User: The target is a DUF177 domain-containing protein from unclassified Deltaproteobacteria.

Target sequence: MKVHLNSIPTGSHLEVDLSLTRDEANMMLEEVGGCELLSDLEARARLEREGTRVTLAGELSAVVAASCRRCLKDLETNLDVDFRTTFLPLPELLPEEDEEELELTSEDVELSHYEGDELDLIPLIRETLLLEIDPSPLCNENCKGLCSKCGDDLNQRECGCDRASYDLRWSALQDLKKKPN

Starting minibinder: NREERLERIEIAMRYASLLIRHLLKYRIRVSRDEFIEMLKEMLEENGGSTPKEKEIAVRFAKARWERYLRRLQ

Co-folded model of the target and the binder:
Amino acid sequence: MKVHLNSIPTGSHLEVDLSLTRDEANMMLEEVGGCELLSDLEARARLEREGTRVTLAGELSAVVAASCRRCLKDLETNLDVDFRTTFLPLPELLPEEDEEELELTSEDVELSHYEGDELDLIPLIRETLLLEIDPSPLCNENCKGLCSKCGDDLNQRECGCDRASYDLRWSALQDLKKKPN
Amino acid sequence: NREERLERIEIAMRYASLLIRHLLKYRIRVSRDEFIEMLKEMLEENGGSTPKEKEIAVRFAKARWERYLRRLQ
Repeated sequence: MKVHLNSIPTGSHLEVDLSLTRDEANMMLEEVGGCELLSDLEARARLEREGTRVTLAGELSAVVAASCRRCLKDLETNLDVDFRTTFLPLPELLPEEDEEELELTSEDVELSHYEGDELDLIPLIRETLLLEIDPSPLCNENCKGLCSKCGDDLNQRECGCDRASYDLRWSALQDLKKKPN
Repeated sequence: NREERLERIEIAMRYASLLIRHLLKYRIRVSRDEFIEMLKEMLEENGGSTPKEKEIAVRFAKARWERYLRRLQ
């Protein structure tokens, strides 16, 4: 969804609604992996313009399917999140070599960029989903998970296997150091 | 030249997002400085960025650390 800058006079605002069908939203989430939307994605945003800068504040909602990170039980969660960013024109974000870089007064400012006179909200929505969907939820805080040797659900019984621990956190990080898709 | 810089910025933002998802997935606690250093290392290993491009990538990463990773502390 693209918003033309001329639709927002400086010192003014615009309110927009965005709806993606379940299929459209899941196509957008293809890179996330391990989760799927079970509903349409609904979003609303207020865009406020000052000169070449547009501050966006919005909210989105969806129903997300996932699997418990310990026992792999199917989960269904409601996603209701607020998001905000500041859109800067690309030249302001990436000044020429002889120009000063952007100076910000707040450490918590999220930034986005635009080119020409159009703001594209789809990349923002996609990144919000990417970061707000819990990649490894639990069915409950005390989930014991599955046995690494036999696969039994340890919440129901103790299988008696002798299990060696294995830390996947660091080995998976090496894969991330390659070029992303 | 501007087009190449834009591409490198977009790659840096993608690495920051992927790194955040990894840290959230495995519940790895990192300080802000540790997160930034990990991001710089990832950028260097994938073709290297100019110091200016790394500084811009770090600027984008700080807000995301505050929002998503600080709460793991």

Model: All structures here are computed, so every effect on binding is a prediction rather than a measurement.

User: Is Arg2→Thr + Arg32→Ser + Tyr68→Asn predicted to let the binder engage the target more strongly?

Model: No, less strongly in the model. The binder's Arg2 and Arg32 form salt bridges with target Glu96 and Glu107, while its Tyr68 lies against target Leu131 and hydrogen-bonds to Glu132. In a shifted pose, Thr2 hydrogen-bonds to target Glu115, Ser32 has no lasting partner, and Asn68 only grazes Leu131. Losing charge pairs and an aromatic surface probably hurts, though their shares can't be separated. The starting design remains the parent.

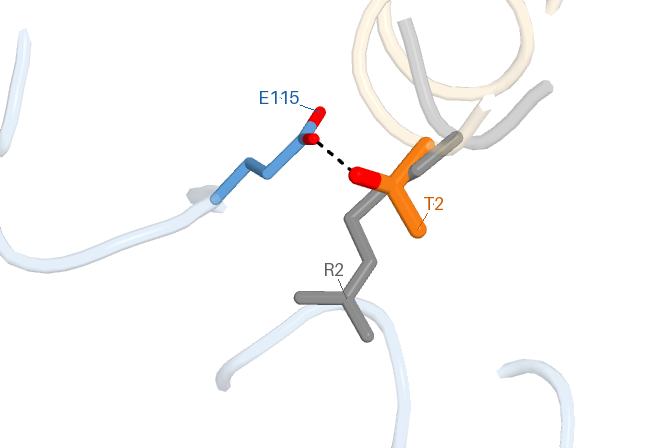
Arg2→Thr near target Glu115, with the old binder laid onto the new pose; the old side chain is gray, the new one orange and target residues blue. Dashes in these pictures mark polar contacts in a single prediction; the text follows the consensus of the predictions, so the two can differ.

User: I'm deciding whether to order Arg5→Lys + Glu55→Pro + Lys62→Asn. Is it expected to bind better or worse than the parent?

Model: Far worse; predicted binding drops, and the variant cannot be placed reliably. In the parent, Arg5 touches target Leu94 and hydrogen-bonds to the Pro95 backbone, Glu55 sits near the similarly charged target Glu101, and Lys62 skims Glu107. Proline could disrupt the binder's third helix, but nothing isolates that effect.

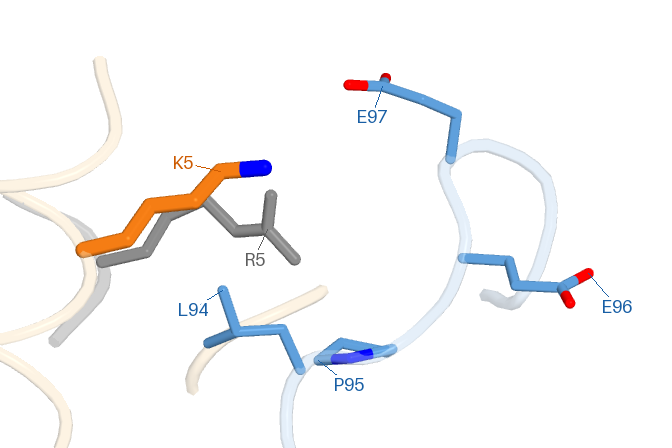
Arg5→Lys beside target Leu94, Pro95, Glu96 and Glu97.

User: If Arg14→Ile went into the binder, would the modelled complex be more or less stable?

Model: Less stable, by prediction. Arg14, on the binder's first helix, rests against Pro180 near the target's C-terminus. Isoleucine keeps no regular contact, presumably because it lacks the reach. Elsewhere, the salt bridge to target Glu110 passes from binder Arg64 to Arg67.

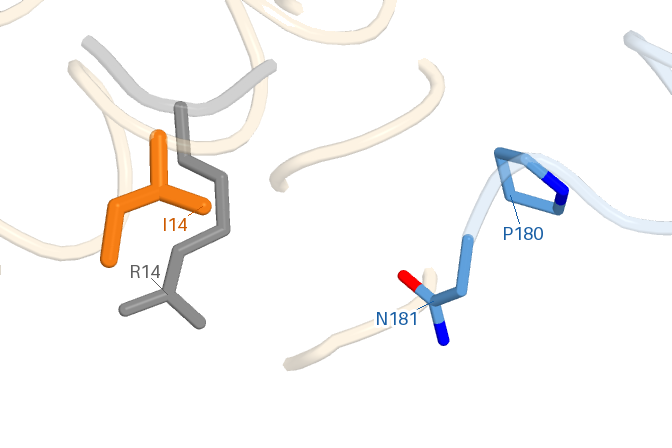
Arg14→Ile near target Pro180 and Asn181.

User: If Ser17→Asp + Leu19→Lys + Arg67→Glu were the only difference from the parent, would predicted binding remain the same?

Model: No, it is expected to fall sharply, with no dependable binding arrangement. The parent's Ser17 hydrogen-bonds to target Glu127, and its Arg67 bonds to the target's Asp82 backbone and Glu132 side chain. Both substitutions would put negative charge beside glutamates, so repulsion is a plausible cause. Leu19 only brushes target Leu173, though lysine there might also disturb the binder's fold.

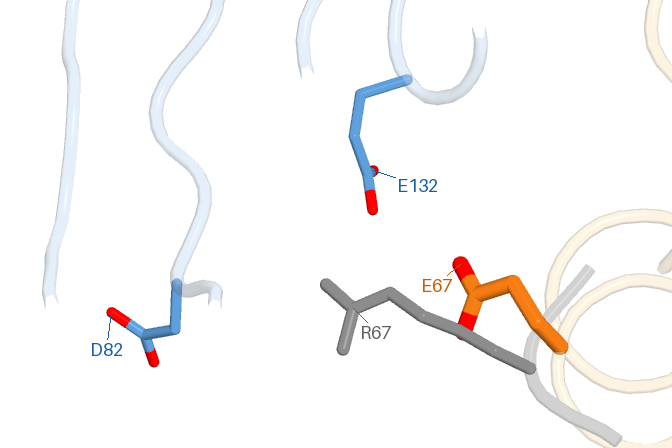
Arg67→Glu with target Asp82 and Glu132, the variant laid onto the parent's pose.

User: True or false: Arg21→Val + His22→Glu + Arg59→Ile weakens predicted binding.

Model: True, it becomes much weaker in the model. Binder Arg21 hydrogen-bonds to the target backbone at Leu130 and Ile133, His22 does so at Arg169, and Arg59 at Leu102. The replacements retain nonpolar contact: Val21 with target Val32 and Leu130, Glu22 with Leu176, and Ile59 with Leu104. All those backbone bonds disappear, however, which suggests that packing alone is a poor exchange.

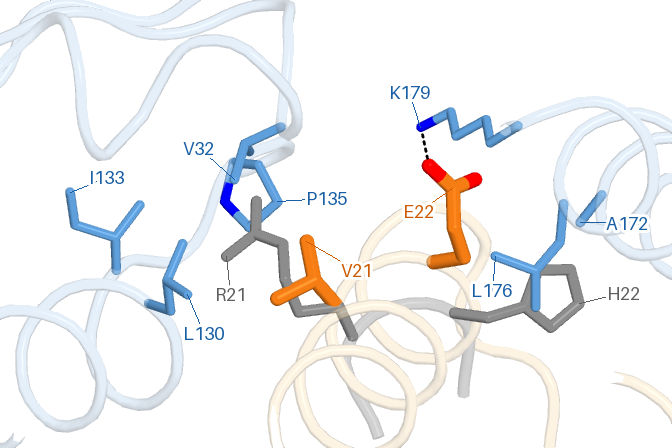
Arg21→Val + His22→Glu among target Val32, Leu130, Ile133, Ala172 and Leu176.

User: Is the Phe60→Gln variant predicted to be worse at binding than the parent?

Model: No, its predicted binding is better. Phe60, on the binder's third helix, hardly reaches Leu111 on a target strand, whereas the flexible glutamine settles against it. The pose also shifts: binder Arg2 gains salt bridges with target Glu92 and Glu115, while binder Arg5 leaves Leu94 and Pro95. The benefit may come from this reseating as much as from the local fit. This variant becomes the parent.

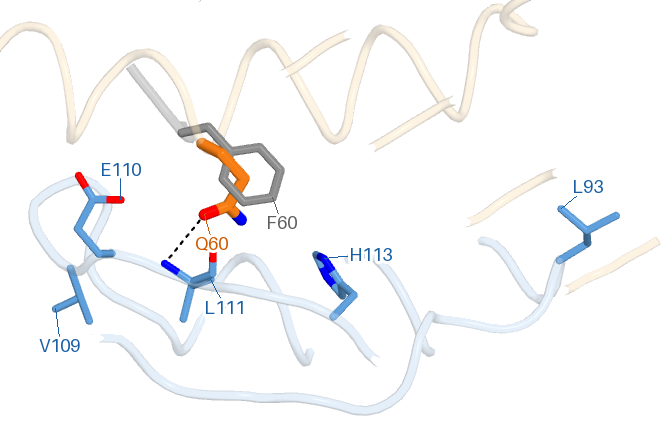
Phe60→Gln with target Leu93, Val109, Glu110, Leu111 and His113.

User: Will Arg59→Leu let the binder engage the target more strongly in the model?

Model: No, the prediction is for much weaker binding. Arg59 has no persistent partner in this parent, and leucine just grazes target Glu107, so direct contacts explain little. Removing positive charge near an acidic stretch of the target may matter. Binder Tyr68 also loses its hold on target Glu132.

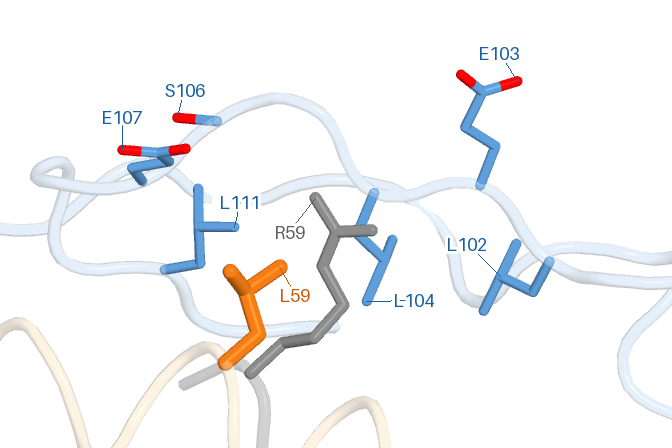
Arg59→Leu near target Leu102, Glu103, Leu104 and Glu107.

User: I'm considering Arg5→Leu + Leu6→Phe + Lys25→Met. Does it bind better or worse in the predictions?

Model: Worse; computed binding drops steeply. Binder Arg5 now touches target Leu90, bonds to the Pro91 backbone and pairs with Glu115, and leucine keeps only the Leu90 contact. Phe6 meets target His113, Tyr114 and Glu115 as Leu6 does, and Met25 preserves the contacts with target Pro135 and Ser136. Binder Arg2 loses its bridge to target Glu92. The missing polar links may contribute, but so might the bulkier ring.

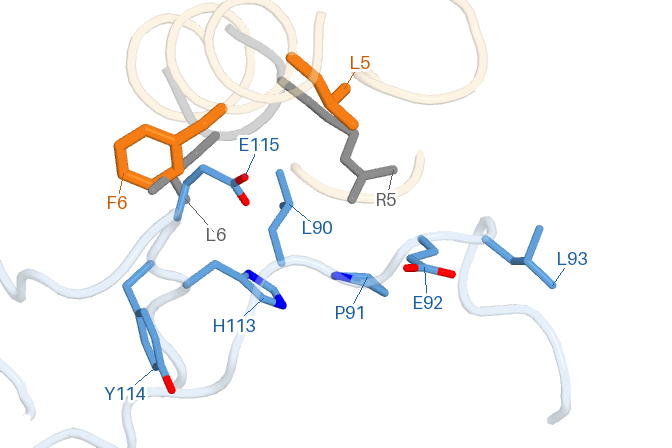
Arg5→Leu + Leu6→Phe against target Leu90, Pro91, His113, Tyr114 and Glu115.

User: With Arg21→Leu + Arg59→Ile + Arg64→Lys, would the predicted complex be more or less stable?

Model: Far less stable in the model, which gives no trustworthy pose. The parent's Arg21 lies against target Val32 and Pro135 and bonds to the Leu130 and Ile133 backbone, which a leucine side chain cannot do. Its Arg64 bridges target Glu110 and Glu127, a span that lysine may manage less well. Arg59 lacks a stable partner, but its charge goes too. Any of these could be responsible.

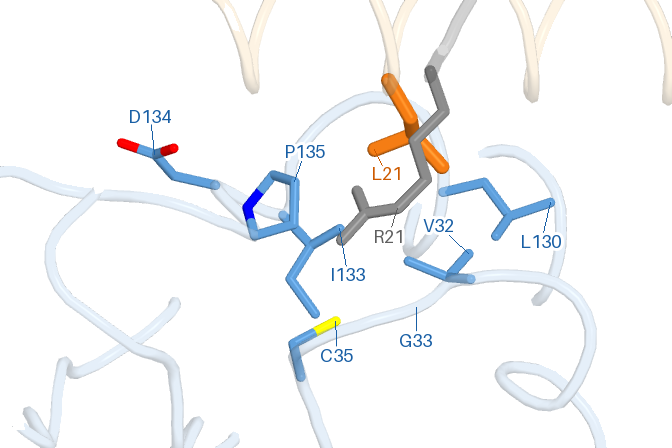
Arg21→Leu near target Val32, Leu130, Ile133 and Pro135.

User: If only Ile9→Val + Lys62→Ile + Glu66→Lys were changed, would predicted binding stay the same?

Model: No, it is expected to increase. On the binder's third helix, Glu66 has no consistent partner, while Lys66 forms salt bridges with Glu107 and Asp108 in a target loop. Ile62 rests against Glu107, which Lys62 only skims. Val9 has less contact with target Leu90 than Ile9, and binder Ser17 loses its bond to target Glu127. Matching the loop's negative charge is an appealing explanation, though the substitutions are not tested separately. All three join Gln60 in the new parent.

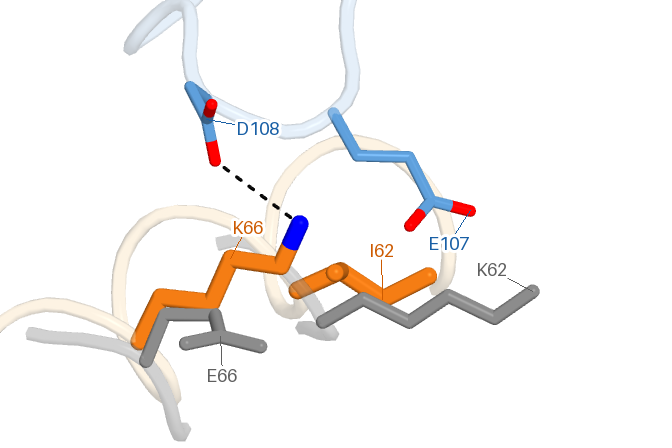
Lys62→Ile + Glu66→Lys facing target Glu107 and Asp108.

User: True or false: Arg71→Gln is predicted to make this a weaker binder.

Model: True, much weaker by prediction, and its placement on the target becomes uncertain. Arg71, near the end of the binder's third helix, has no sustained target contact, so the contacts don't account for this result.

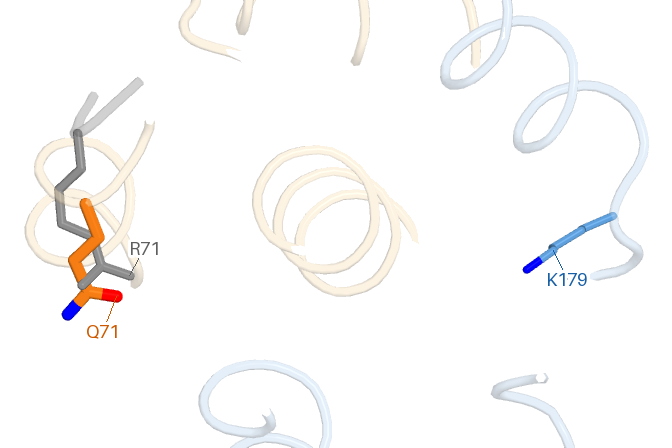
Arg71→Gln with target Lys179.

User: Is Arg5→Met + Lys40→Leu + Arg71→Gln expected to bind worse than the parent?

Model: No, it is about equivalent in the model, and the parent stays. Met5 keeps contact with target Leu90 but gives up Arg5's links to Pro91, Leu93 and Glu115. Binder Arg2 picks up bonds to the target's Leu90 and Pro91 backbone, perhaps compensating. Binder positions 40 and 71 have no regular target contact before or after. Gln71 is tolerated here, which cautions against calling Arg71 essential.

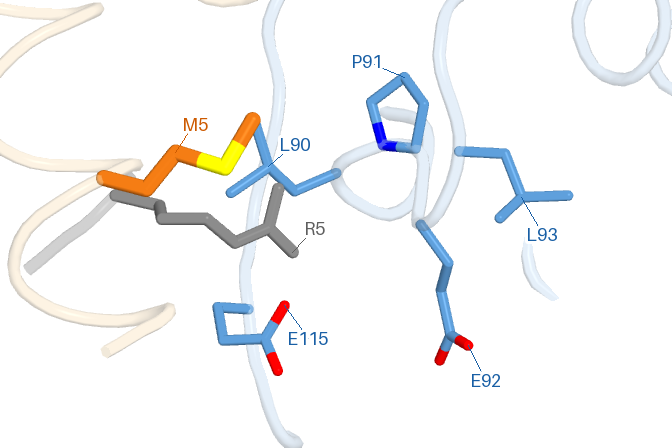
Arg5→Met with target Leu90, Pro91, Glu92, Leu93 and Glu115.

User: Is Arg5→Met + Lys25→Asp + Ala57→Val predicted to strengthen the binder's hold?

Model: No, it holds about as strongly in the model, so it isn't carried forward. Met5 again keeps only target Leu90, and binder Arg2 again bonds to the backbone there. Asp25 still touches target Pro135 but loses the hydrogen bond between Lys25's backbone and target Ser136. Neither Ala57 nor Val57 engages the target consistently.

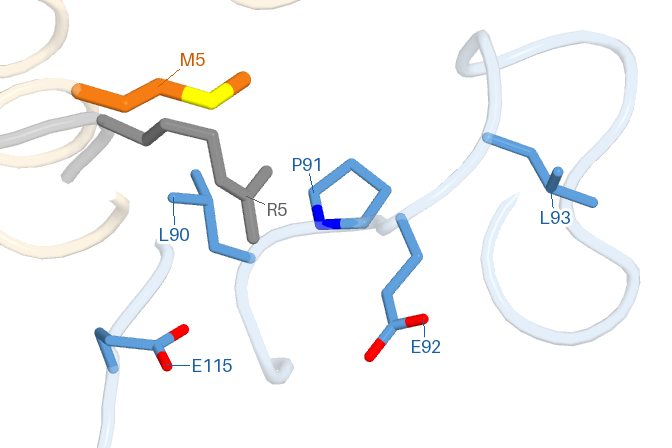
Arg5→Met near target Leu90, Pro91, Leu93 and Glu115.

User: I'm weighing an order for Glu10→Asn. Is its predicted binding better or worse?

Model: Neither, it is computed to be about the same, and the parent is unchanged. Both side chains, on the binder's first helix, lean on Pro123 in a target helix. That contact apparently doesn't need a negative charge.

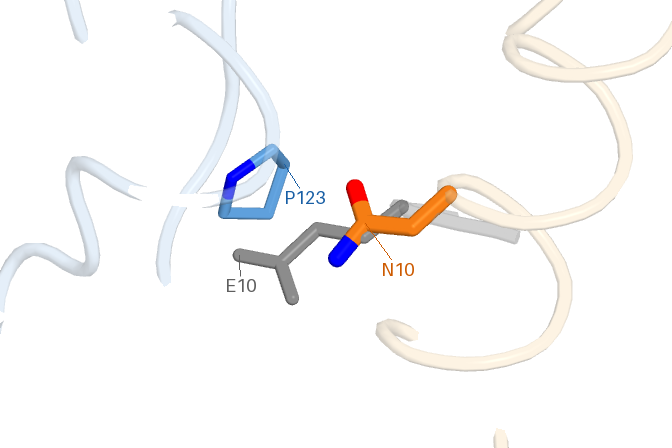
Glu10→Asn beside target Pro123.

User: If Ile56→Met + Arg59→Leu + Arg67→Asn went in, would the modelled complex be more or less stable?

Model: Much less stable, by prediction. In this parent, Arg59 hydrogen-bonds to the target backbone at Leu102, Glu103 and Thr105, whereas leucine merely touches Glu103. Asn67 loses Arg67's salt bridges to target Glu110 and Glu132 and its bond to the Asp82 backbone. Met56 adds target His113 to Ile56's contacts with Leu90 and Pro91, but binder Gln60 loses its bond to the target's Leu111 backbone. The missing arginines are the likeliest cause, consistent with the earlier result for Arg59→Leu alone.

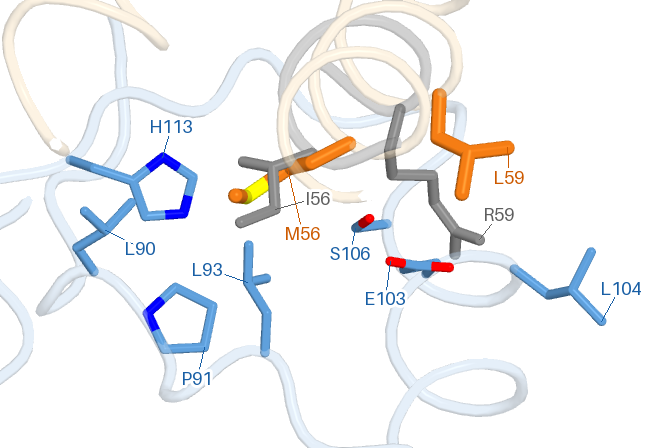
Ile56→Met + Arg59→Leu with target Leu90, Pro91, Glu103 and His113.

User: If Lys25→Asp were the sole difference from the parent, would computed binding remain the same?

Model: No, it is predicted to decrease. Lys25, at the end of the binder's first helix, lies along target Pro135, with its backbone bonded to Ser136. The shorter aspartate scarcely meets Pro135 and the bond is lost, as is binder Arg21's contact with that proline. Looser packing on this loop may explain the drop, although the same substitution is tolerated alongside Met5 and Val57.

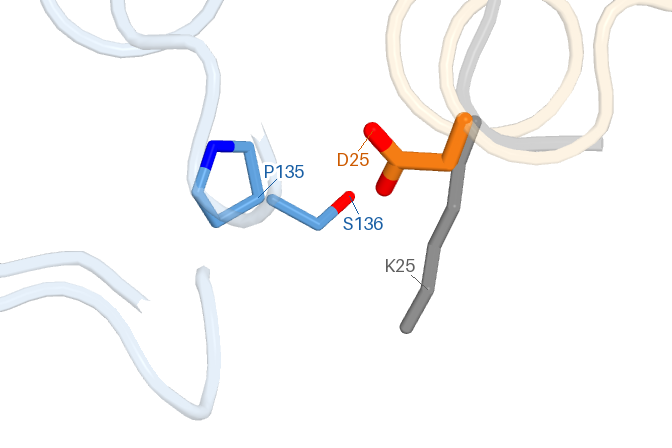
Lys25→Asp at target Pro135 and Ser136.

User: True or false: Arg5→Met + Lys52→Glu + Tyr68→Met weakens binding in the model.

Model: True, predicted binding is far weaker, and no convincing pose emerges. Met5 is tolerated in earlier rounds, so suspicion falls on the others. Binder Lys52 hovers near target Asp98 and Glu99, which could repel a glutamate. Methionine cannot reproduce binder Tyr68's hydroxyl bond to target Glu132 and may fit less well against Leu131.

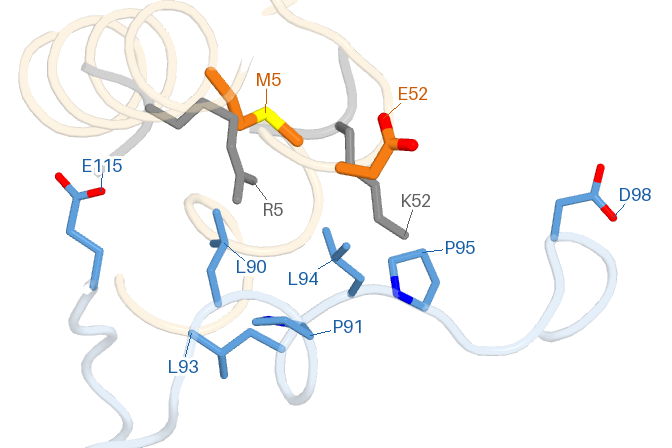
Arg5→Met + Lys52→Glu near target Leu90, Pro95, Asp98 and Glu115.

User: Is Arg5→Lys + Arg21→Trp + Arg27→Tyr predicted to bind worse than the parent?

Model: Yes, far worse in the model. Trp21 spreads over target Val32, Cys35, Leu130, Ile133 and Pro135 but forfeits Arg21's backbone hydrogen bonds. Tyr27, in a binder loop, replaces a like-charge encounter with target Arg69 with a hydrogen bond, and Lys5 retains only target Leu90. Broader packing seems not to repay the lost polar bonds, though no single substitution can be blamed.

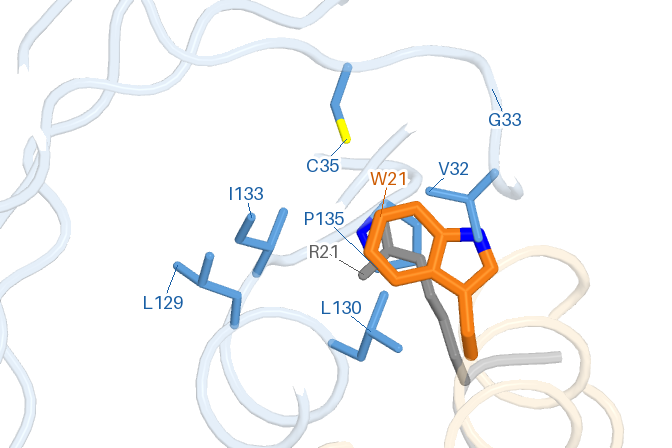
Arg21→Trp among target Val32, Cys35, Leu130, Ile133 and Pro135.

User: Which design comes out best overall?

Model: The one carrying Ile9→Val + Phe60→Gln + Lys62→Ile + Glu66→Lys. Its predicted binding is far better than the starting design's, and its interface is modelled with confidence.

Final sequence: NREERLERVEIAMRYASLLIRHLLKYRIRVSRDEFIEMLKEMLEENGGSTPKEKEIAVRQAIARWKRYLRRLQ

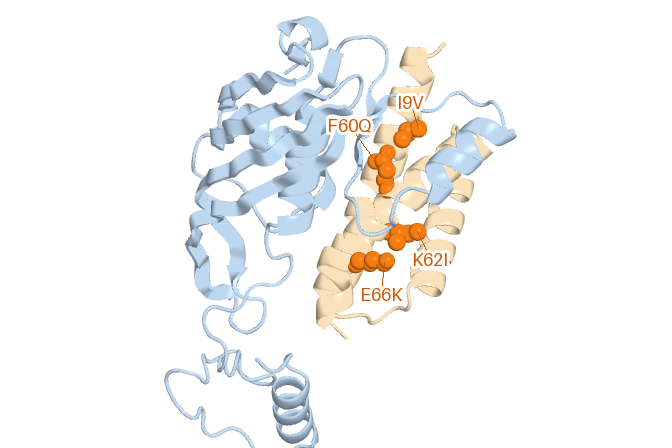
The whole final complex, with the target pale blue, the binder pale orange and side chains that differ from the start as orange spheres.

User: What does this target want from a binder?

Model: The predictions favor long, positively charged side chains on the binder's third helix, facing the target's acidic surface. Arg64 pairs with target Glu110 and Glu127, Arg67 with Glu110 and Glu132, and Lys66 with Glu107 and Asp108, beside the nonpolar Ile62. They also favor hydrogen-bond donors that reach the target's backbone: Arg59 at Leu102, Glu103 and Thr105, Arg21 at Leu130 and Ile133, and Gln60 at Leu111, where it also bonds to His113. Binder Tyr68 supplies a ring for target Leu131 and a hydroxyl for Glu132, while binder Lys25 and Arg14 offer useful length.

The models leave some freedom at binder position 10, and at position 5 for methionine. They disfavor variants that put acidic residues opposite the target's acidic patches or trade Arg21 or Arg59 for hydrophobic side chains, even when packing grows. The evidence is most direct for positions 14, 25, 59 and 60, each changed alone; most of the rest is inferred from combined substitutions.